Student: The target is a BFN domain-containing protein from Actinomycetota.

Target sequence: MVPLELVGVRVEVPANTPMVLLREQEGRHRLLPIYIGSPEASSIHYALEGVEPPRPLTHDLFLAALEALGASVSQIIVTEMKDRTFYAEVHMTSEHGDKIISSRPSDAIALAVRCGAPLFASDELMDAQGQEPPAEPEEDAAEIIDEFKDFLEDLNPEDFA

Starting binder sequence: GKEEAIKEYKREIKEKLDEKYKEGGTLFDYLIMFSNAYLTLKEEFGMVEKAQERFRKFLEKYQ

Predicted complex (target, then binder):
Amino acid sequence: MVPLELVGVRVEVPANTPMVLLREQEGRHRLLPIYIGSPEASSIHYALEGVEPPRPLTHDLFLAALEALGASVSQIIVTEMKDRTFYAEVHMTSEHGDKIISSRPSDAIALAVRCGAPLFASDELMDAQGQEPPAEPEEDAAEIIDEFKDFLEDLNPEDFA
Amino acid sequence: GKEEAIKEYKREIKEKLDEKYKEGGTLFDYLIMFSNAYLTLKEEFGMVEKAQERFRKFLEKYQ
């Protein structure tokens, strides 16, 4: 199994399609992009920012329910892709034994971010779907950063409700 | 108030970008940070649709 870290949630434009980006922790540092739904992207984003949302999210309730039953998430594994769909497993432990359930990667990742469970991919999946990271930093990276800073400053108070 | 919170967030993101640059971040690292800023300003600070569209056009330059 390949240990992964969650890099973040990215918005693919112009389609405005959210994607989670996972990265191999060691070795080649390959990337695993997984397109997800907007509700799941928001759930992951809130958890990554450490911000309490205005109302409890489903993933918070799920973990509370596990705790109430004396169980916890032990690990998350992105296992395979079939017919362009990624599959994951949620591994759980309790006093009554270990359980494994099938899950969407988006839900599994949202749980892992909240509870600190380690993330993995199967070696086969990483070999098939892992992407080499971009080459060295662009020599004009400072310019790109400055362009973004200028864009941020052009956002006016009226741009926010 | 909200306007001050947005100003503080902008300052924080600019500082994080500078720190990442000093660490030797890749272009990909910066693009993720840009997307995270987009999501935060949209989800937490209520960026209006017209501004969201402008932001997405900025992001498109790097895809």

Every structure here, and every gain, loss or tie in binding, is computed rather than measured.

The binder's Val48 touches the target's Asp159, Phe160 and Ala161. Does binding rise with isoleucine in its place?

Tutor: No, it is predicted to stay flat. Isoleucine keeps those contacts and the backbone hydrogen bond to Asp159. The starting binder remains the parent sequence, which only an improvement replaces.

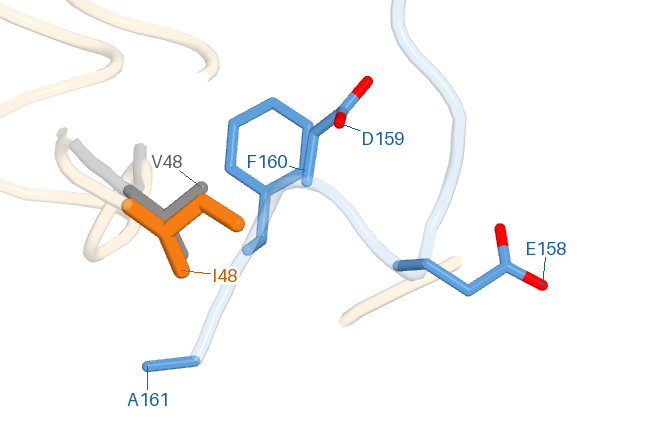
Isoleucine (orange) replaces binder Val48 (gray) beside target Asp159, Phe160 and Ala161 (blue). These views use one predicted model apiece and draw its polar contacts as dashes; a bond that most other predictions lack is treated as absent in the text.

Student: Binder Leu41 rests against target Phe160. How would binding shift with histidine there?

Tutor: It would likely weaken greatly. The mutant has no reliable predicted placement, so contacts cannot explain the loss.

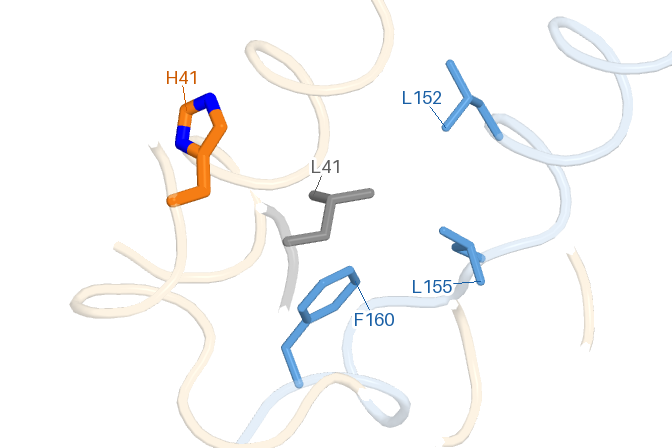
Histidine replaces Leu41, overlaid on the parent's pose near target Leu152, Leu155 and Phe160.

Student: What happens with tyrosine in place of binder Val48, beside target residues 159 to 161?

Tutor: Binding probably stays level. Tyrosine also reaches target Glu158 and keeps the backbone bond, which may matter more than side-chain size.

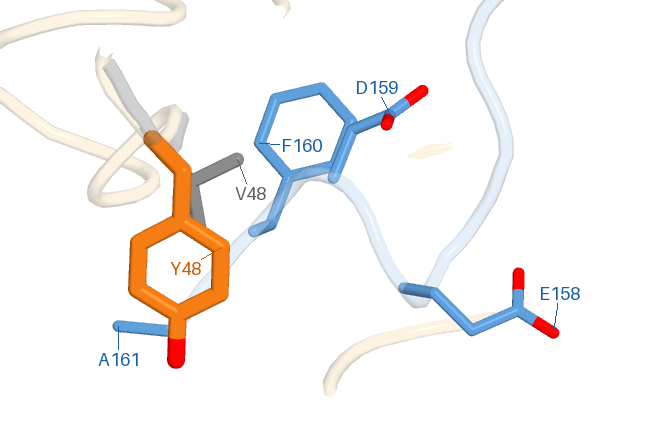
Tyrosine replaces Val48 near target Glu158 through Ala161.

Student: Binder Leu27 touches target Ile144. Does lysine in its place improve, impair or maintain binding?

Tutor: It likely improves it, and this mutant becomes the parent sequence. Lysine only grazes target Glu138, but binder Gly25 gains a backbone hydrogen bond to that residue, and binder Thr26 meets target Pro134. A positive charge may suit this acidic stretch.

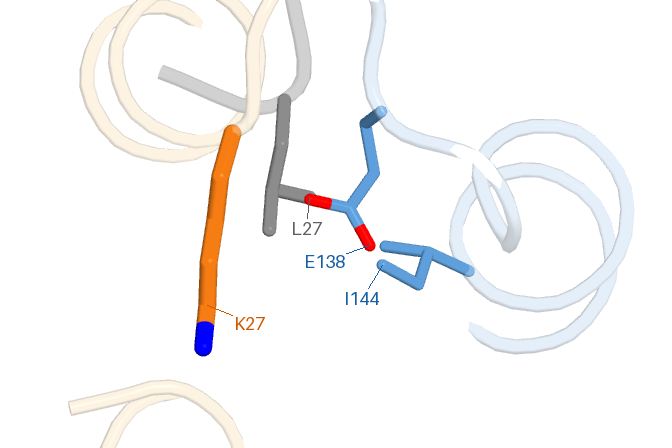
Lysine replaces Leu27 near target Glu138 and Ile144.

Student: Binder Ile32 lies against target Val7, Gly8, Arg10 and Leu21. Would threonine there bind better or worse than the parent sequence?

Tutor: Neither; the prediction is about the same. Threonine loses Leu21 but keeps the rest, and the new Gly25 and Thr26 contacts disappear. Ile32 stays.

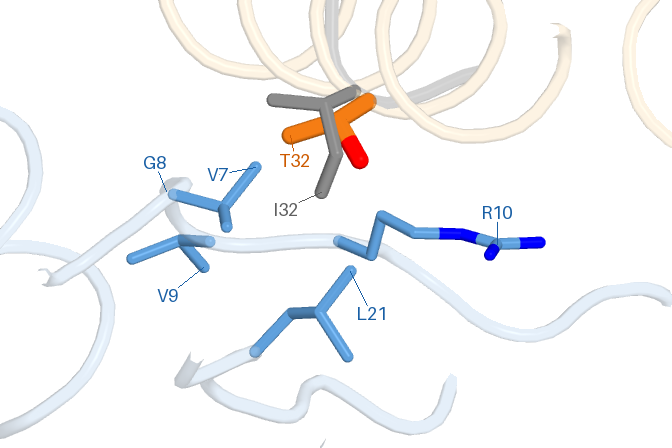
Threonine replaces Ile32 near target Val7, Gly8, Arg10 and Leu21.

Student: Binder Phe28 touches target Leu31 and Pro134. How does valine in its place fare?

Tutor: It is predicted to fare better, and joins Lys27 in the parent sequence. Valine keeps only Pro134, while binder Phe55 regains target Leu155. Perhaps the smaller side chain lets the binder settle more comfortably.

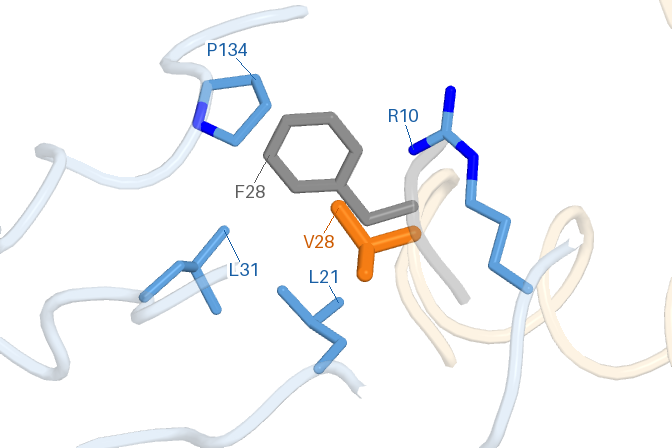
Valine replaces Phe28 near target Leu21, Leu31 and Pro134.

Student: Binder Leu39 meets target Val9, Val11 and His45. Does binding rise with tyrosine there?

Tutor: No, it stays flat in the prediction. Tyrosine touches the same residues, so there seems to be room for a ring but no reward.

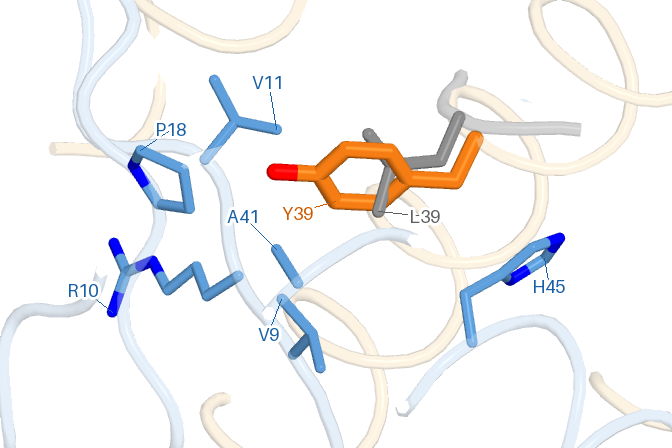
Tyrosine replaces Leu39 near target Val9, Val11 and His45.

Student: How would binding shift with glutamate in place of binder Leu41, against target Phe160?

Tutor: It would probably not shift. Glutamate still touches Phe160, perhaps through its methylene groups. Polarity alone therefore cannot explain the histidine result; the ring's shape might.

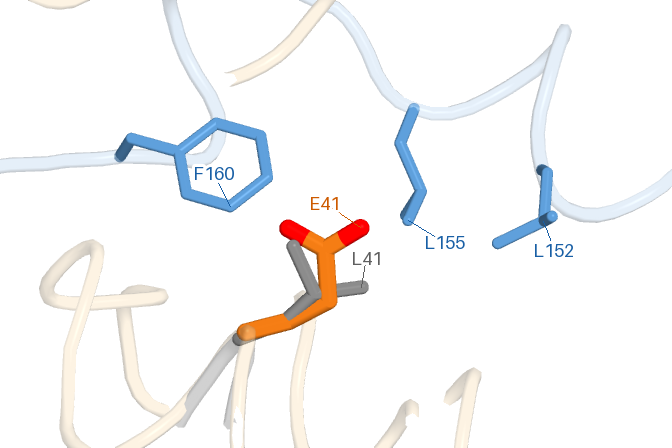
Glutamate replaces Leu41 near target Leu152, Leu155 and Phe160.

Student: Binder Tyr30 covers target Ala141 and Ile145. What happens with glycine in its place?

Tutor: Binding probably deteriorates. Glycine loses both and only brushes target Phe148. It likely leaves a nonpolar patch uncovered, and may loosen the binder's second helix.

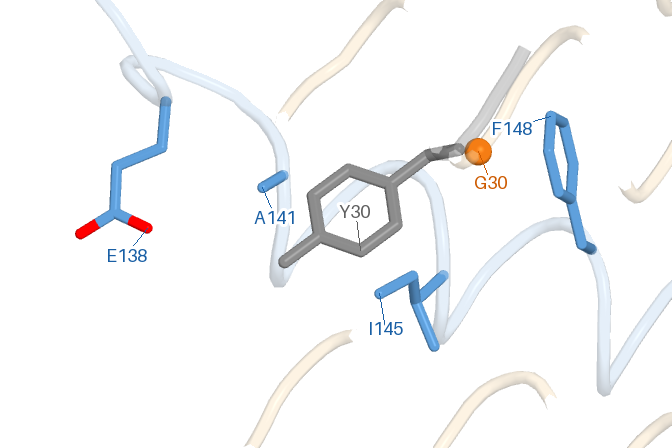
Glycine replaces Tyr30 near target Ala141, Ile145 and Phe148.

Student: Does methionine in place of that same Tyr30 improve, impair or maintain binding?

Tutor: It likely maintains it. Methionine touches target Ile144 and Ile145, suggesting that nonpolar bulk serves here without an aromatic ring.

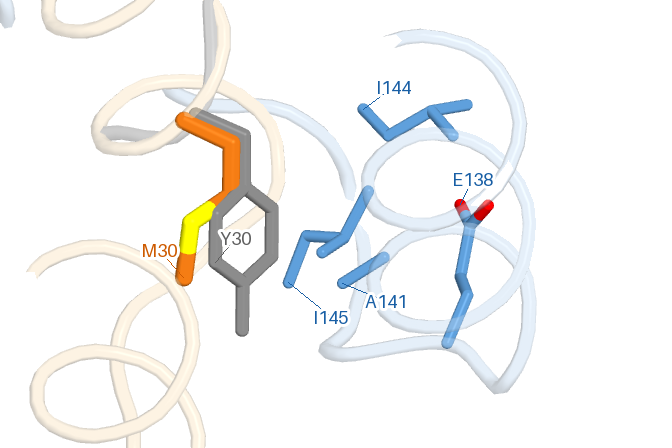
Methionine replaces Tyr30 near target Ile144 and Ile145.

Student: Binder Tyr21 lies along target Ala141, Ala142 and Ile145. Would arginine there bind better or worse?

Tutor: About the same, by prediction. Arginine gives up Ala141, but its long chain keeps the others, which apparently suffices.

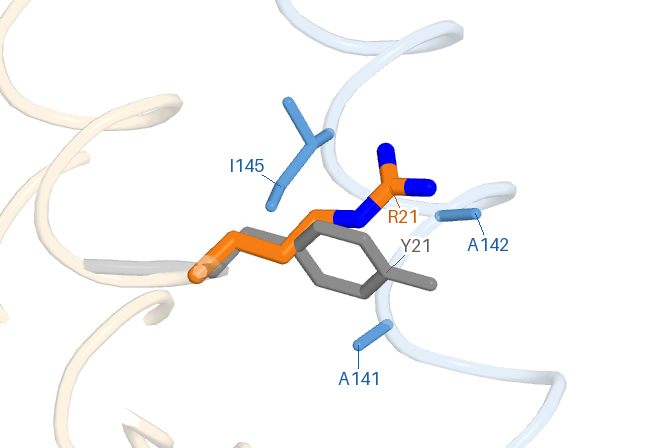
Arginine replaces Tyr21 near target Ala141, Ala142 and Ile145.

Student: How does phenylalanine in place of Tyr21 fare on that same patch?

Tutor: It is expected to fare about equally. The ring keeps tyrosine's contacts, so the hydroxyl seems dispensable.

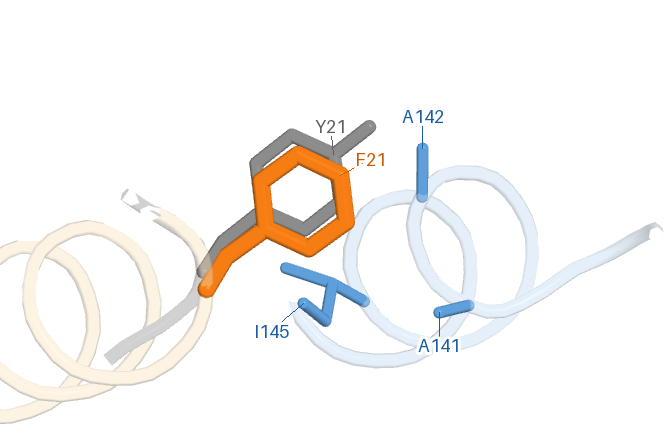
Phenylalanine replaces Tyr21 near target Ala141, Ala142 and Ile145.

Student: Binder Tyr38 touches target Val11. Does binding rise with phenylalanine there?

Tutor: No, the modelled binding stays flat. Phenylalanine leaves Val11 and just skims target Asn16, suggesting that the Val11 contact contributes little.

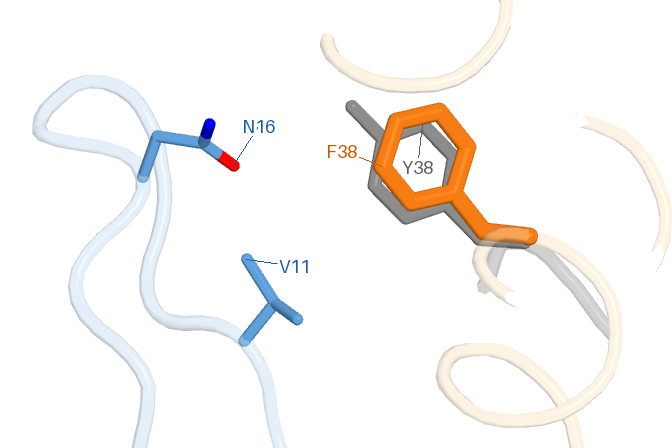
Phenylalanine replaces Tyr38 near target Val11 and Asn16.

Student: Binder Ile32 still meets target Val7, Gly8, Arg10 and Leu21. How would binding shift with threonine there, now alongside Val28?

Tutor: It would probably strengthen greatly, and the parent sequence takes on Thr32. Threonine again loses only Leu21, but now binder Lys27 reaches target Ile144, and binder Tyr38 hydrogen-bonds to target Asn16. The same change was neutral alongside Phe28, so trimming both neighbors may allow a closer fit. Threonine's own contacts do not explain the difference.

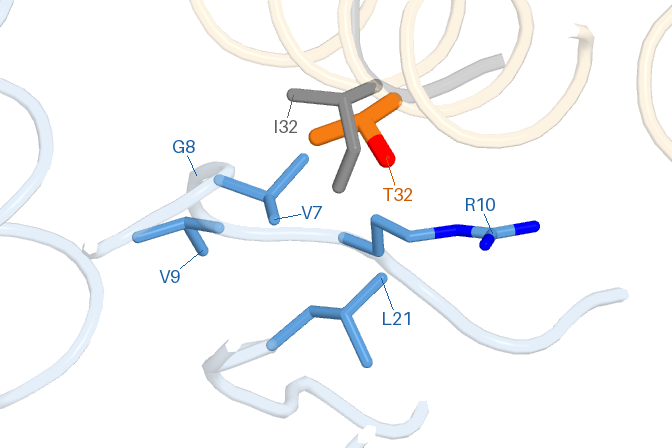
Threonine replaces Ile32 near target Val7, Gly8, Arg10 and Leu21.

Student: Binder Lys2 hydrogen-bonds to the backbone of target Ala161. What happens with isoleucine in its place?

Tutor: Binding probably stays level. Isoleucine makes no lasting contact, so that bond near the chain ends appears expendable.

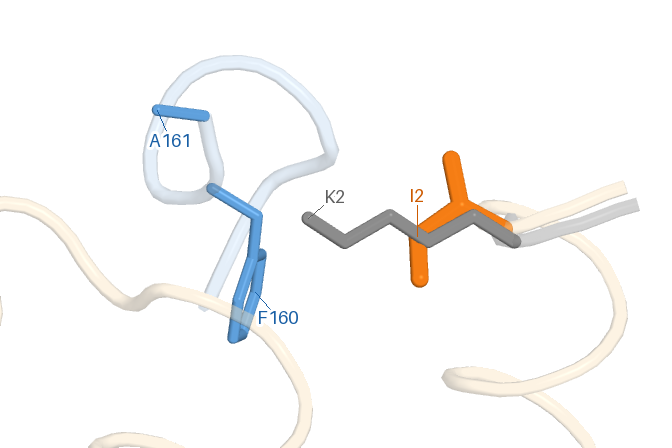
Isoleucine replaces Lys2 near target Phe160 and Ala161.

Student: Binder Phe34 sits against target Ile144 and Phe148. Does tryptophan there improve, impair or maintain binding?

Tutor: It likely impairs it. Tryptophan keeps Phe148 but loses Ile144, and binder Phe55 loses its own contact with Phe148. The larger ring may crowd this nonpolar cluster.

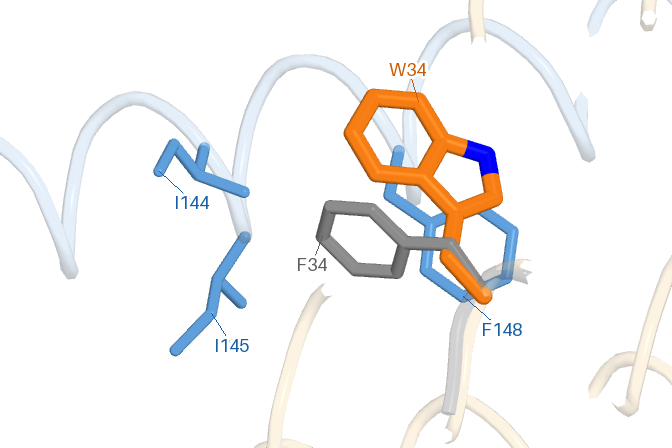
Tryptophan replaces Phe34 near target Ile144, Ile145 and Phe148.

Student: Binder Gly46, in a loop, shares a backbone hydrogen bond with target Ala161. Would asparagine there bind better or worse?

Tutor: Neither, the prediction says. The bond survives, perhaps because asparagine tolerates many of the backbone turns that glycine adopts.

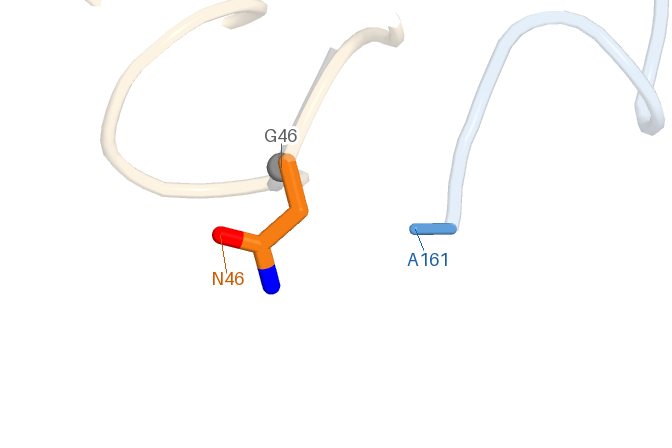
Asparagine replaces Gly46 near target Ala161.

Student: Binder Lys14 touches target Lys149 and forms a salt bridge with target Glu153. How does asparagine in its place fare?

Tutor: About equally, as modelled. Asparagine keeps Lys149 and loses the salt bridge, which may be too exposed to water to add much.

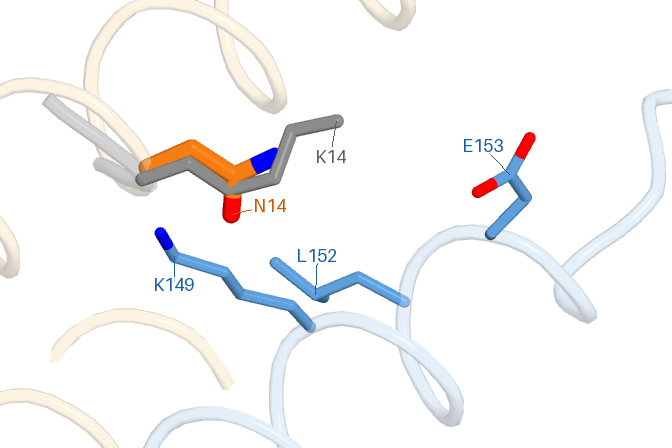
Asparagine replaces Lys14 near target Lys149 and Glu153.

Student: Which design comes out best overall?

Tutor: The one carrying Lys27, Val28 and Thr32, predicted to bind far better than the start, with a confidently modelled interface.

Final sequence: GKEEAIKEYKREIKEKLDEKYKEGGTKVDYLTMFSNAYLTLKEEFGMVEKAQERFRKFLEKYQ

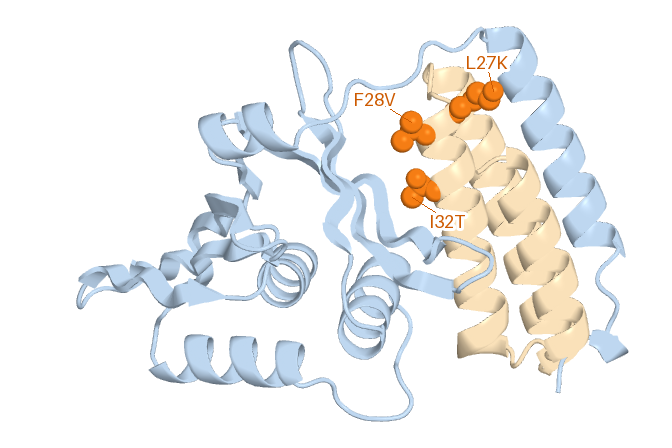
The final complex shows the target in pale blue, the binder in pale orange and the changed side chains as orange spheres.

Student: What does this target want from a binder?

Tutor: The predictions favor nonpolar cover for the target's helical face around Ile144, Ile145 and Phe148. That means a substantial side chain at binder position 30, tyrosine or methionine, and phenylalanine at 34. Binder Phe55 and Phe58 also meet target Phe148 and Phe151, though neither is varied here.

The gains come early in the binder's second helix: lysine at 27 near the target's acidic stretch, then the smaller valine at 28 and threonine at 32, against target Pro134 and the Val7 to Arg10 strand. Threonine helps only with valine present.

At the target's tail, binder positions 46 and 48 make backbone bonds that survive each side chain tried. Positions 2, 14, 21, 38 and 39 also tolerate their changes. The predictions argue against glycine at 30, tryptophan at 34 and especially histidine at 41, where leucine or glutamate can lie against target Phe160.